# An antibody Fv against a bacterial RNA-binding protein

## The covered surface

The binder covered a patch of a bacterial RNA-binding protein made of two helices, the loop between them and nearby strands, where hydrophobic side chains lay among glutamines and lysines. All structures and binding outcomes described here were computed by a model, and none was measured experimentally.

Target sequence: MKEKTFQLTEGQEYIQLNNLLKLLQIAQTGGHAKIIIQNKQVKVNGEVELRVRKKLVKSDVIDVENYSIKII

Starting Fv: VH: EVQLVQSGAEVKKPGSSVKVSCKASGGRLSRYAVSWVRQAPGQGLEWMGVILPIFDDTNYAQKFQGRVTITADESTSTAYMELSSLRSEDTAVYYCARVNVLDDDDDDYPYWGQGTLVTVSS VL: NFMLTQPHSVSESPGKTVTISCTRSSGGNGVFVVQWYQQRPGSAPTTVIYDGNKRPSGVPDRFSGSIDSSSNSASLTISGLKTEDEADYYCQSGKGLFSSAVFGGGTKLTVL

In silico complex, binder last:
């Protein structure tokens, strides 16, 4: 498991889960991100997350494949 | 809006190295990943690897492990792919690719650089 | 670990319809997500279908895509064929994470 941080930009209060997956190219497209999320392949704060547009805020931890990503 | 512009064609001798650049316009490179794909003459597309600049992390196809180095320079919004110990079978067009992070309704598909021809000949 | 198989070539007359298949090997599992790229000679690939059936802006609606999950296959269909459609076509899928993209071998479309 690779532990990583993702820093929100100045003034950014959140990033949506689908956009995080696309930004990091874990998902190649929005449809791909949706499928990953809806196939229960993502946990947020230890729980399976099915909400494609889940707003991720500072201190949230996202587990997907071999990454554990903390929002800072 | 986002364009990927690659460096020009190169001719190299066997045993040397080549470093291809890929400059992104529109947005910070640190918020994106850049993939590299090559295509030998008359052949199909072959994935080489990816860099995640925000994590300073790379992943390479097994075939290229040990010969490829992918890097990024955030100050210039430029990613690089370096392939060492070149052989004639490394003659190919090298592409960079990136997924645009657009809103949910927009074109959400891979963008490709224009390609860089690398010819390896003695 | 899976492979994507496409026919090596297809041909059809102007005005007709062609279908190019893309079949995922038995080693693949999970939902099948496919992009299709058109590559004209001397040019970079361009996306003509993504997410199995969506068209980028500017791609003619005579290009369509479908996924048949029961047979591990995807199809690119081009109706009203024009000579300008003569190109190589590649399907592409991935393994969840963007750690490896898998490309089909490509299909040469000839419009006679």
């Amino acid at each position: 498991m690779k532990e990583k941080t993702f820093q929100l930009t100045e003034g950014q209060e959140y990033i949506q889960l689908n956009n995080l997956l696309k930004l990091l190219q874990i998902a190649q497209t929005g449809g791909h991100a949706k499928i990953i999320i809806q196939n229960k392949q993502v946990k947020v704060n230890g729980e399976v997350e099915l909400r494609v547009r889940k707003k991720l805020v500072k201190s949230d931890v996202i587990d997907v494949e071999n990454y554990s990503i903390k929002i800072i | 809006e986002v364009q990927l512009v690659q460096s020009g064609a190169e001719v190299k001798k066997p045993g040397s190295s080549v470093k291809v650049s890929c400059k992104a316009s529109g947005g910070r490179l640190s918020r994106y990943a850049v993939s590299w794909v090559r295509q030998a003459p008359g052949q199909g597309l072959e994935w080489m690897g990816v860099i995640l600049p925000i994590f300073d992390d790379t992943n390479y196809a097994q075939k290229f492990q040990g010969r490829v180095t992918i890097t990024a320079d955030e100050s210039t919004s430029t990613a690089y792919m370096e392939l060492s110990s070149l052989r004639s079978e490394d003659t190919a067009v090298y592409y960079c690719a990136r997924v645009n992070v657009l809103d949910d309704d927009d074109d959400d598909y891979p963008y490709w650089g224009q390609g860089t021809l690398v010819t390896v000949s003695s | 670990n899976f492979m994507l198989t496409q026919p090596h070539s297809v041909s059809e007359s102007p005005g007709k319809t062609v279908t190019i298949s893309c079949t995922r090997s038995s080693g693949g599992n999970g939902v099948f997500v496919v992009q299709w790229y058109q590559q004209r000679p001397g040019s970079a690939p361009t996306t003509v279908i993504y997410d199995g059936n969506k068209r980028p802006s500017g791609v003619p609606d005579r290009f369509s895509g479908s996924i048949d999950s029961s047979s591990n296959s995807a199809s690119l269909t081009i109706s009203g064929l024009k000579t300008e459609d003569e190109a190589d076509y590649y399907c592409q899928s991935g393994k969840g994470l963007f750690s490896s993209a898998v490309f089909g071998g490509g299909t040469k479309l000839t419009v006679l």

Numbering is sequential along each chain and follows no antibody scheme. Binder residues are marked heavy or light, and unmarked residues belong to the target.

At the start, CDR-H2 lay against F6, L24 and Y67, CDR-H3 met the helix carrying K22 and L23, and the light chain held Q28, T29 and the following helix. Each candidate was built on, and compared with, the best design so far, called the template.

## The central loop and CDR-H1

Candidate 1 combined heavy V99Q, light F32L and light G94L, and by the model was about as likely to bind as the template. Heavy V99 had only grazed Q25 and Q28, whereas the longer glutamine rested against K22 and Q28 and hydrogen-bonded to the Q28 backbone. Light L94 reached Q28 and H32, while light 32 stayed clear of the target. The extra contacts brought no evident benefit, and nothing was kept.

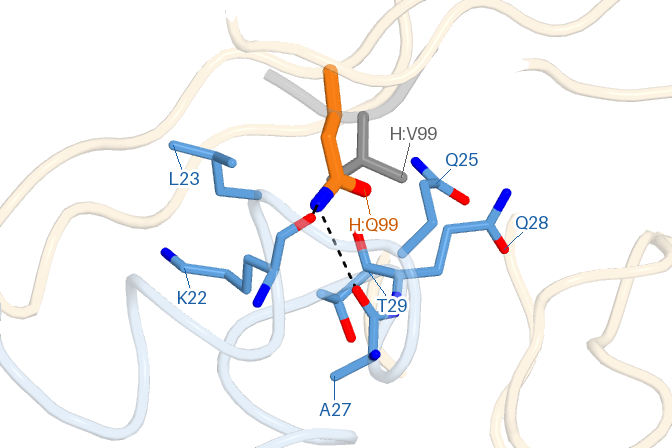
Heavy V99Q near K22, Q25 and Q28, with the old side chain gray, the new one orange and target residues blue. Only one of the repeated predictions is pictured each time, with dashes for its possible hydrogen bonds; the text follows the consensus of the predictions, so the two can differ.

Candidate 2, with heavy R31V, A33L and Y109K, was predicted less likely to bind and could not be placed reliably. Heavy R31 had contacted F6 and the Q7 backbone, heavy A33 had sat against Q25, and heavy Y109 had no steady partner. Leucine may have crowded Q25, though the uncertain structure left that untested.

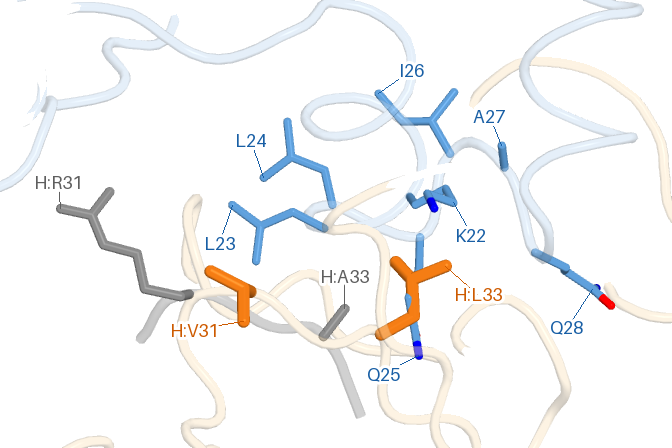
Heavy A33L and R31V, laid onto the template's pose beside K22 through Q28.

Candidate 3 carried heavy R31E, heavy D57I and light G96V, and the model found it far less likely to bind, with no dependable pose. The changes reversed the charge at heavy 31, removed the carboxylate that had paired with K2 and K4, and enlarged a glycine near I26. Any of these could have contributed.

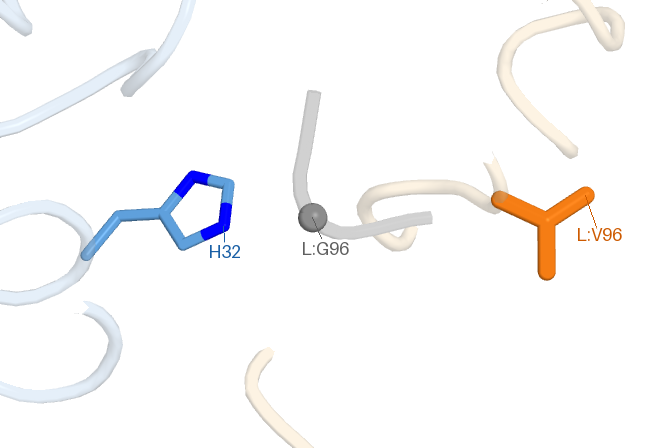
Light G96V, laid onto the template's pose, with H32.

Candidate 4 introduced heavy R31N, heavy Y32I and light Q92H, and was less likely to bind in the prediction. The shorter heavy side chains gave up F6, Q7 and L23, and light H92 only brushed Q28, where glutamine had made a hydrogen bond. Both chains thus lost contacts, and the starting design remained the template.

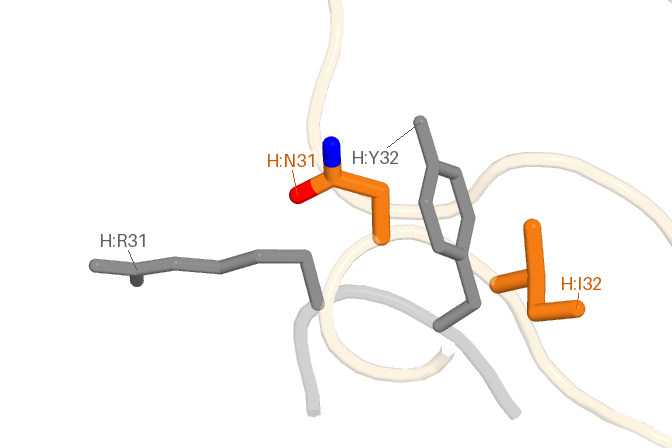
Heavy R31N and Y32I, with the old binder laid onto the new pose and no target residue close enough to draw.

## CDR-H3 and the K22 helix

Candidate 5 joined heavy V99Q and D103G with light S99K. It was more likely to bind, by the model, and became the template. In place of valine's glancing contacts, heavy Q99 hydrogen-bonded to the K22 backbone and lay against L23. Light K99 reached the Q25 backbone, which serine had not, and heavy G103 grazed N19. Heavy D57 lost its bonds to K2 and Y67. Since candidate 1 also carried heavy V99Q, the glutamine's value may have depended on its companions.

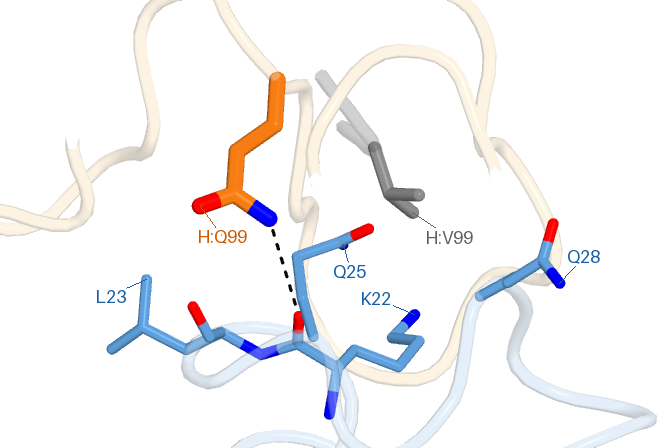
Heavy V99Q among K22, L23, Q25 and Q28.

Candidate 6, heavy V101S with heavy D108Q, left the predicted likelihood of binding essentially unchanged and was not retained. Serine gave up valine's contacts with N19, K22 and L23, but heavy L102 took over at N19 and L23. Heavy Q108 stayed against K22 without the salt bridge. The loop seemed able to compensate.

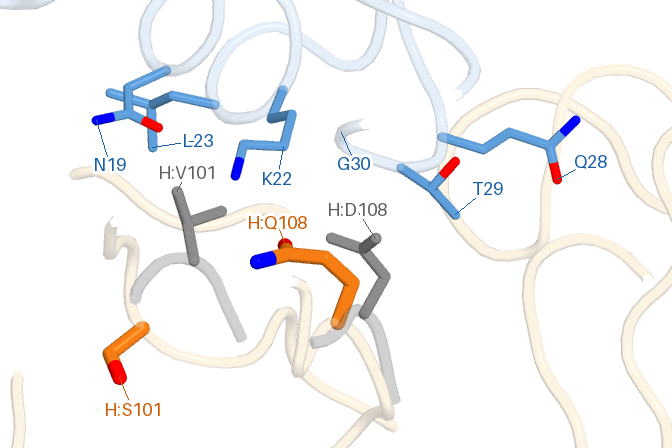
Heavy D108Q and V101S near N19, K22, L23 and T29.

Candidate 7 made the changes heavy L52V, D57S and Q99L, and was computed to be far less likely to bind. Heavy 52 moved from L24 to Q25, and heavy 57 lost a faint contact with Y67. Heavy L99, whose side chain cannot hydrogen-bond, left the K22 backbone for Q28 and T29. The binder shifted, perhaps in part because that polar anchor was gone.

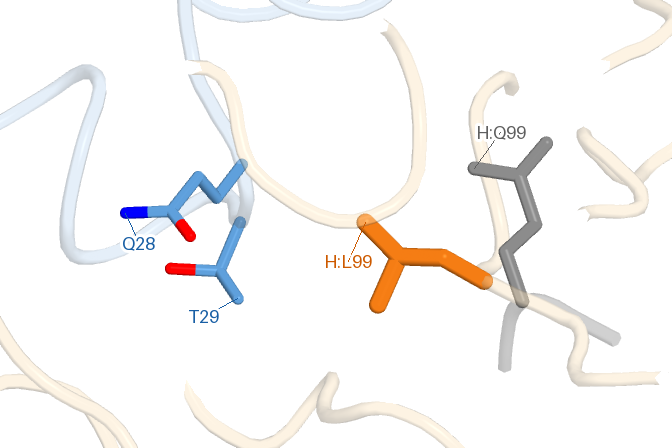
Heavy Q99L beside Q28 and T29, with the old binder laid onto the new pose.

Candidate 8 combined heavy F55L, heavy Q99L and light K95D, and the model judged it less likely to bind. Heavy L55 preserved phenylalanine's packing against K4, L24, Y67 and I69. Heavy L99 again forfeited the K22 hydrogen bond, and light 95 lost its backbone bond to Q28. These polar losses seemed the likelier explanation.

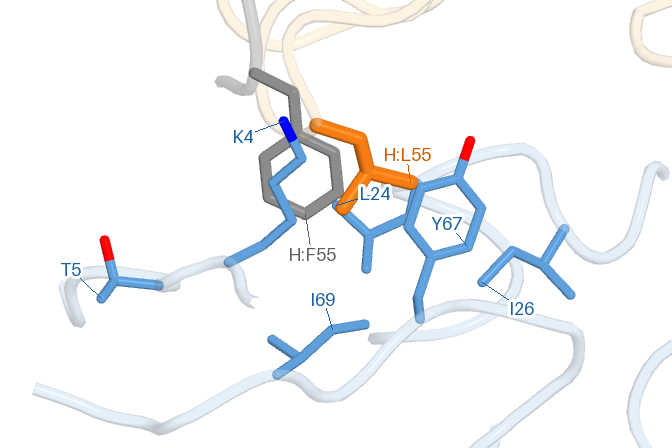
Heavy F55L among K4, L24, Y67 and I69.

## CDR-L3 and CDR-H2 around Q25

Candidate 9, with light G52N, G94L and A101L, was predicted more likely to bind, and its changes were carried forward. Where glycine had made no steady contact, light L94 spread across Q25, A27, Q28 and H32, plausibly filling a gap. Light L101 skimmed Q25 and Q28, light N52 stayed clear, and heavy D57 regained K2 and Y67. Light G94L had also appeared in candidate 1, so its surroundings probably mattered.

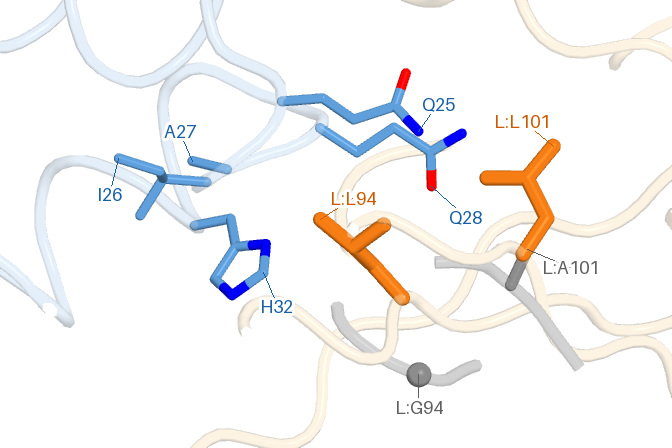
Light G94L and A101L near Q25, A27, Q28 and H32, with the old binder laid onto the new pose.

Candidate 10 paired heavy D104P with light L94R and was far less likely to bind, by the model. Arginine kept Q28 and H32 and bonded to the Q25 backbone, but no longer covered A27. Proline lost aspartate's faint contact with R53. Such modest differences did not explain the size of the drop, although a partly buried charge or a stiffened CDR-H3 might.

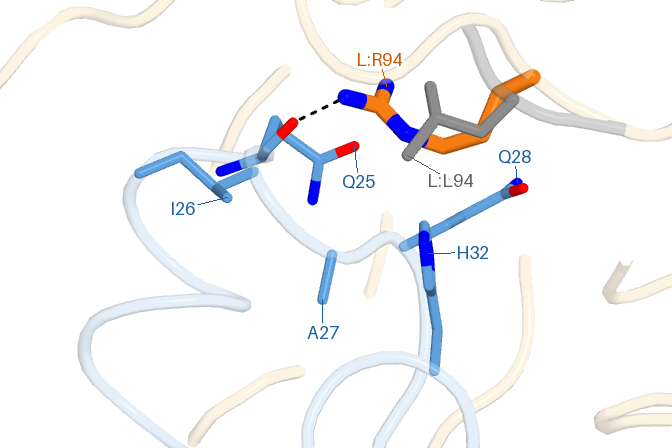
Light L94R beside Q25, A27, Q28 and H32.

Candidate 11 brought heavy L52I and F55M, came out of the model more likely to bind, and became the template. Isoleucine held L24 and added Q25. Methionine kept L24 and Y67, gave up packing against K4 and I69, and bonded to K4 through its backbone. Elsewhere, heavy Q99 hydrogen-bonded to Q25 and heavy D104 to Q16. Reshaping these hydrophobic side chains may have let the heavy chain seat better.

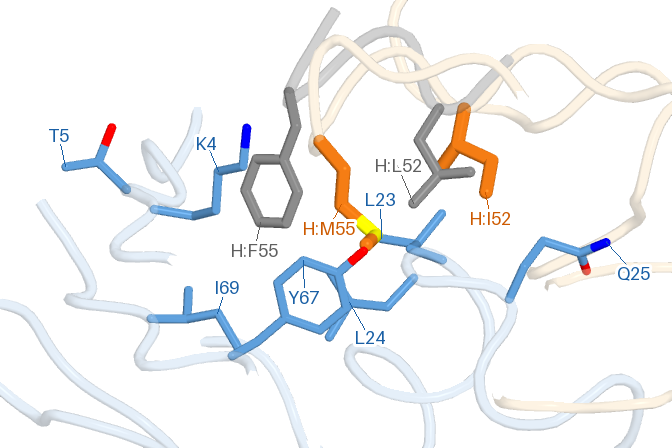
Heavy F55M and L52I near K4, L24, Q25 and Y67.

## The E65 and R53 edges

Candidate 12, light G96Y with light L97I, was less likely to bind in the model. Tyrosine lay against E65, which glycine had only skirted, while isoleucine lost leucine's slight contact there. Heavy V101 also left N19. The local contacts explained little, but CDR-L3 may have benefited from glycine's flexibility.

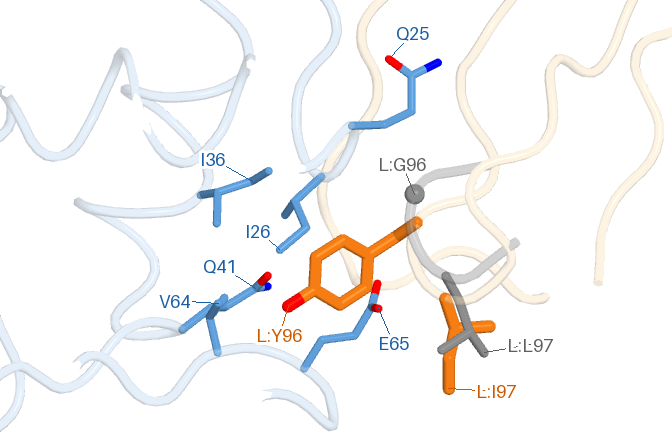
Light G96Y and L97I near Q25, I26 and E65.

Candidate 13 carried heavy D104I and light S93D, and was predicted far less likely to bind. In this template, heavy D104 hydrogen-bonded to Q16 and N18 and formed a salt bridge with R53, none of which an isoleucine side chain could do. Light D93 lost serine's marginal contact with Q28. The binder moved and heavy Q99 lost its bonds to K22 and Q25, suggesting that the disturbance reached the centre.

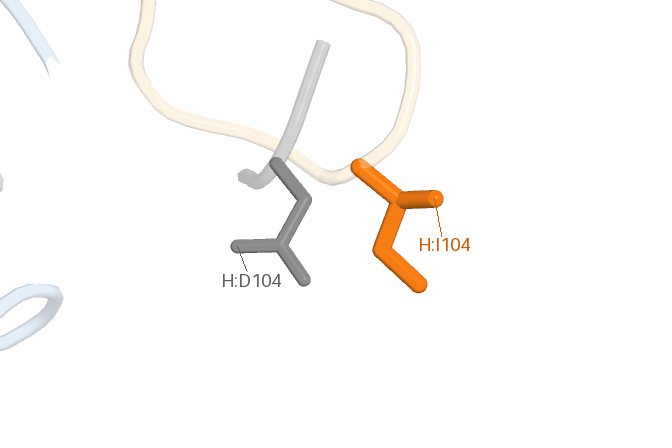
Heavy D104I, with the old binder laid onto the new pose and no target residue within drawing range.

## The stretch from L24 to H32

Candidate 14 combined heavy Q99I, light D51L and light G96S. The model rated it far less likely to bind and gave no trustworthy placement. Light D51 had hydrogen-bonded to T29 and the backbone of G31 and H32, at a helix start where exposed amides suit a carboxylate. Leucine could not do this, nor could isoleucine replace heavy Q99's bonds. Both losses probably outweighed the change at light G96, which had hardly met the target.

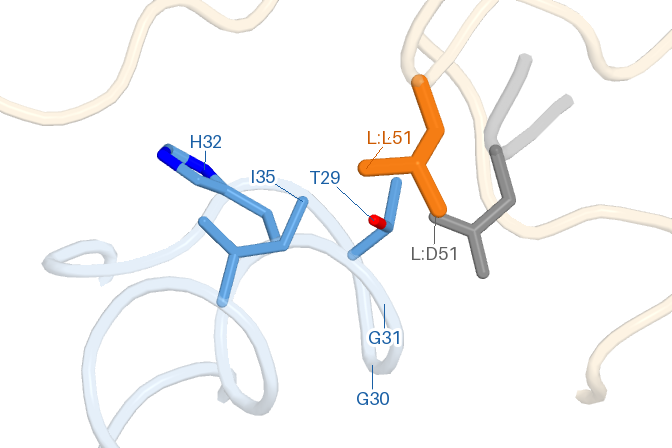
Light D51L beside T29, G31 and H32.

Candidate 15, with heavy I52W and light L101F, was also far less likely to bind by prediction. Tryptophan kept Q25 and bonded to the L23 backbone but abandoned L24, while phenylalanine pressed more fully against Q28. Heavy Q99 switched from K22 and Q25 to Q28. The larger rings may have crowded the centre despite making contacts of their own.

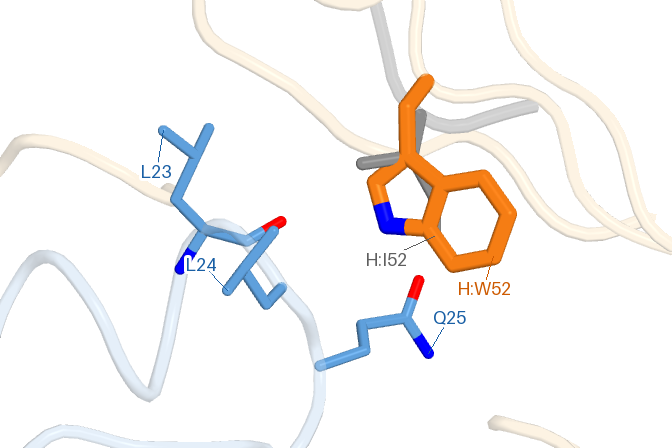
Heavy I52W near L23, L24 and Q25, with the old binder laid onto the new pose.

Candidate 16 introduced heavy M55I, heavy D104Y and light K99I, and was modelled as far less likely to bind. Heavy I55 still covered L24 and Y67, but heavy Y104 lost Q16, N18 and R53, and light I99 exchanged lysine's salt bridge with E65 for contact with Y67. Heavy Q99 let go of K22 as well. Removing charge pairs at both edges was a plausible cause.

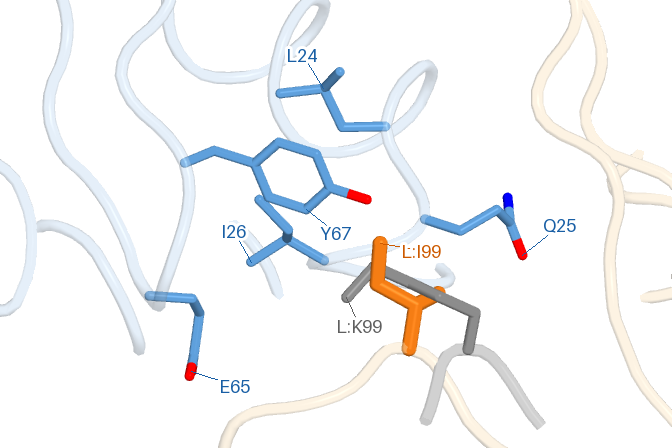
Light K99I near Q25, E65 and Y67.

## CDR-H3 at K22 and the CDR-L1 rim

Candidate 17 combined heavy V101D, light F32L and light K95D. By the model it was more likely to bind, and it became the template. Valine's packing gave way to backbone hydrogen bonds from heavy D101 and N100 to K22, while heavy L102 covered N19 and L23. Heavy Q99 lost its bond to Q25, and heavy D104 its bond to Q16. Neither light position held the target before or after, so a rearranged CDR-H3 was the likeliest, though unisolated, explanation.

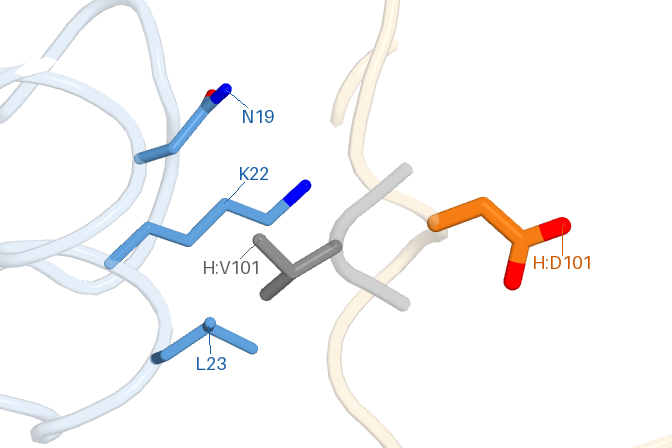
Heavy V101D beside N19, K22 and L23.

Candidate 18 made the changes heavy D101V, heavy P110L and light G30K, and was predicted less likely to bind. The restored valine merely brushed K22, and the hydrogen bonds to that residue from heavy 99, 100 and 101 disappeared. Heavy L110 met Q28 less closely than proline had, and light K30 lost a faint contact with Q41. This again pointed to K22, although the reversion was not tested alone.

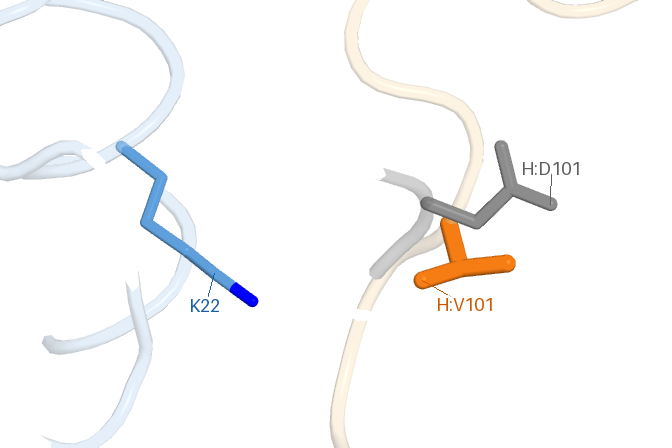
Heavy D101V beside K22.

## The whole interface

Candidate 17 was the best design overall, far more likely to bind than the start by the model, with a confidently predicted interface. It carried heavy L52I, F55M, V99Q, V101D and D103G, and light F32L, G52N, G94L, K95D, S99K and A101L.

Final Fv: VH: EVQLVQSGAEVKKPGSSVKVSCKASGGRLSRYAVSWVRQAPGQGLEWMGVIIPIMDDTNYAQKFQGRVTITADESTSTAYMELSSLRSEDTAVYYCARQNDLGDDDDDYPYWGQGTLVTVSS VL: NFMLTQPHSVSESPGKTVTISCTRSSGGNGVLVVQWYQQRPGSAPTTVIYDNNKRPSGVPDRFSGSIDSSSNSASLTISGLKTEDEADYYCQSLDGLFKSLVFGGGTKLTVL

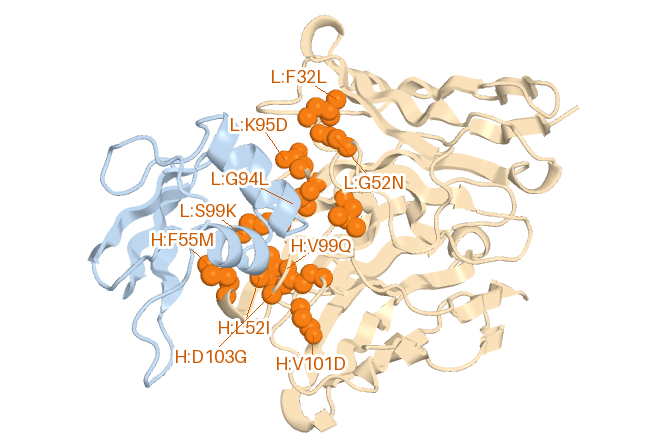
The final complex, with the target pale blue, the binder pale orange and side chains that differ from the start as orange spheres.

Because changes always came in groups, preferences at single positions remained inferences. The predictions favored a polar hold on K22, through glutamine at heavy 99, the backbone of heavy N100 and D101, and heavy D108, where glutamine was also tolerated. Their preferred design kept light Q35 and Q92 bonded to Q28, and light D51 to T29. Around these, they favored moderate hydrophobic side chains: heavy I52, I54, M55 and L102 over F6, L23 and L24, light L94 over A27, Q28 and H32, and light V31 and V33 along I35. Heavy Y32 covered L23, and light K99 reached the L24 backbone.

The predictions disfavored candidates that replaced heavy Q99 or light D51 with hydrophobic residues, put large rings at heavy 52 and light 101 or arginine at light 94, or altered heavy R31, heavy D57 or light G96. They also favored keeping heavy D104: although it was not among the final contacts, every replacement accompanied a large drop in the predicted likelihood of binding.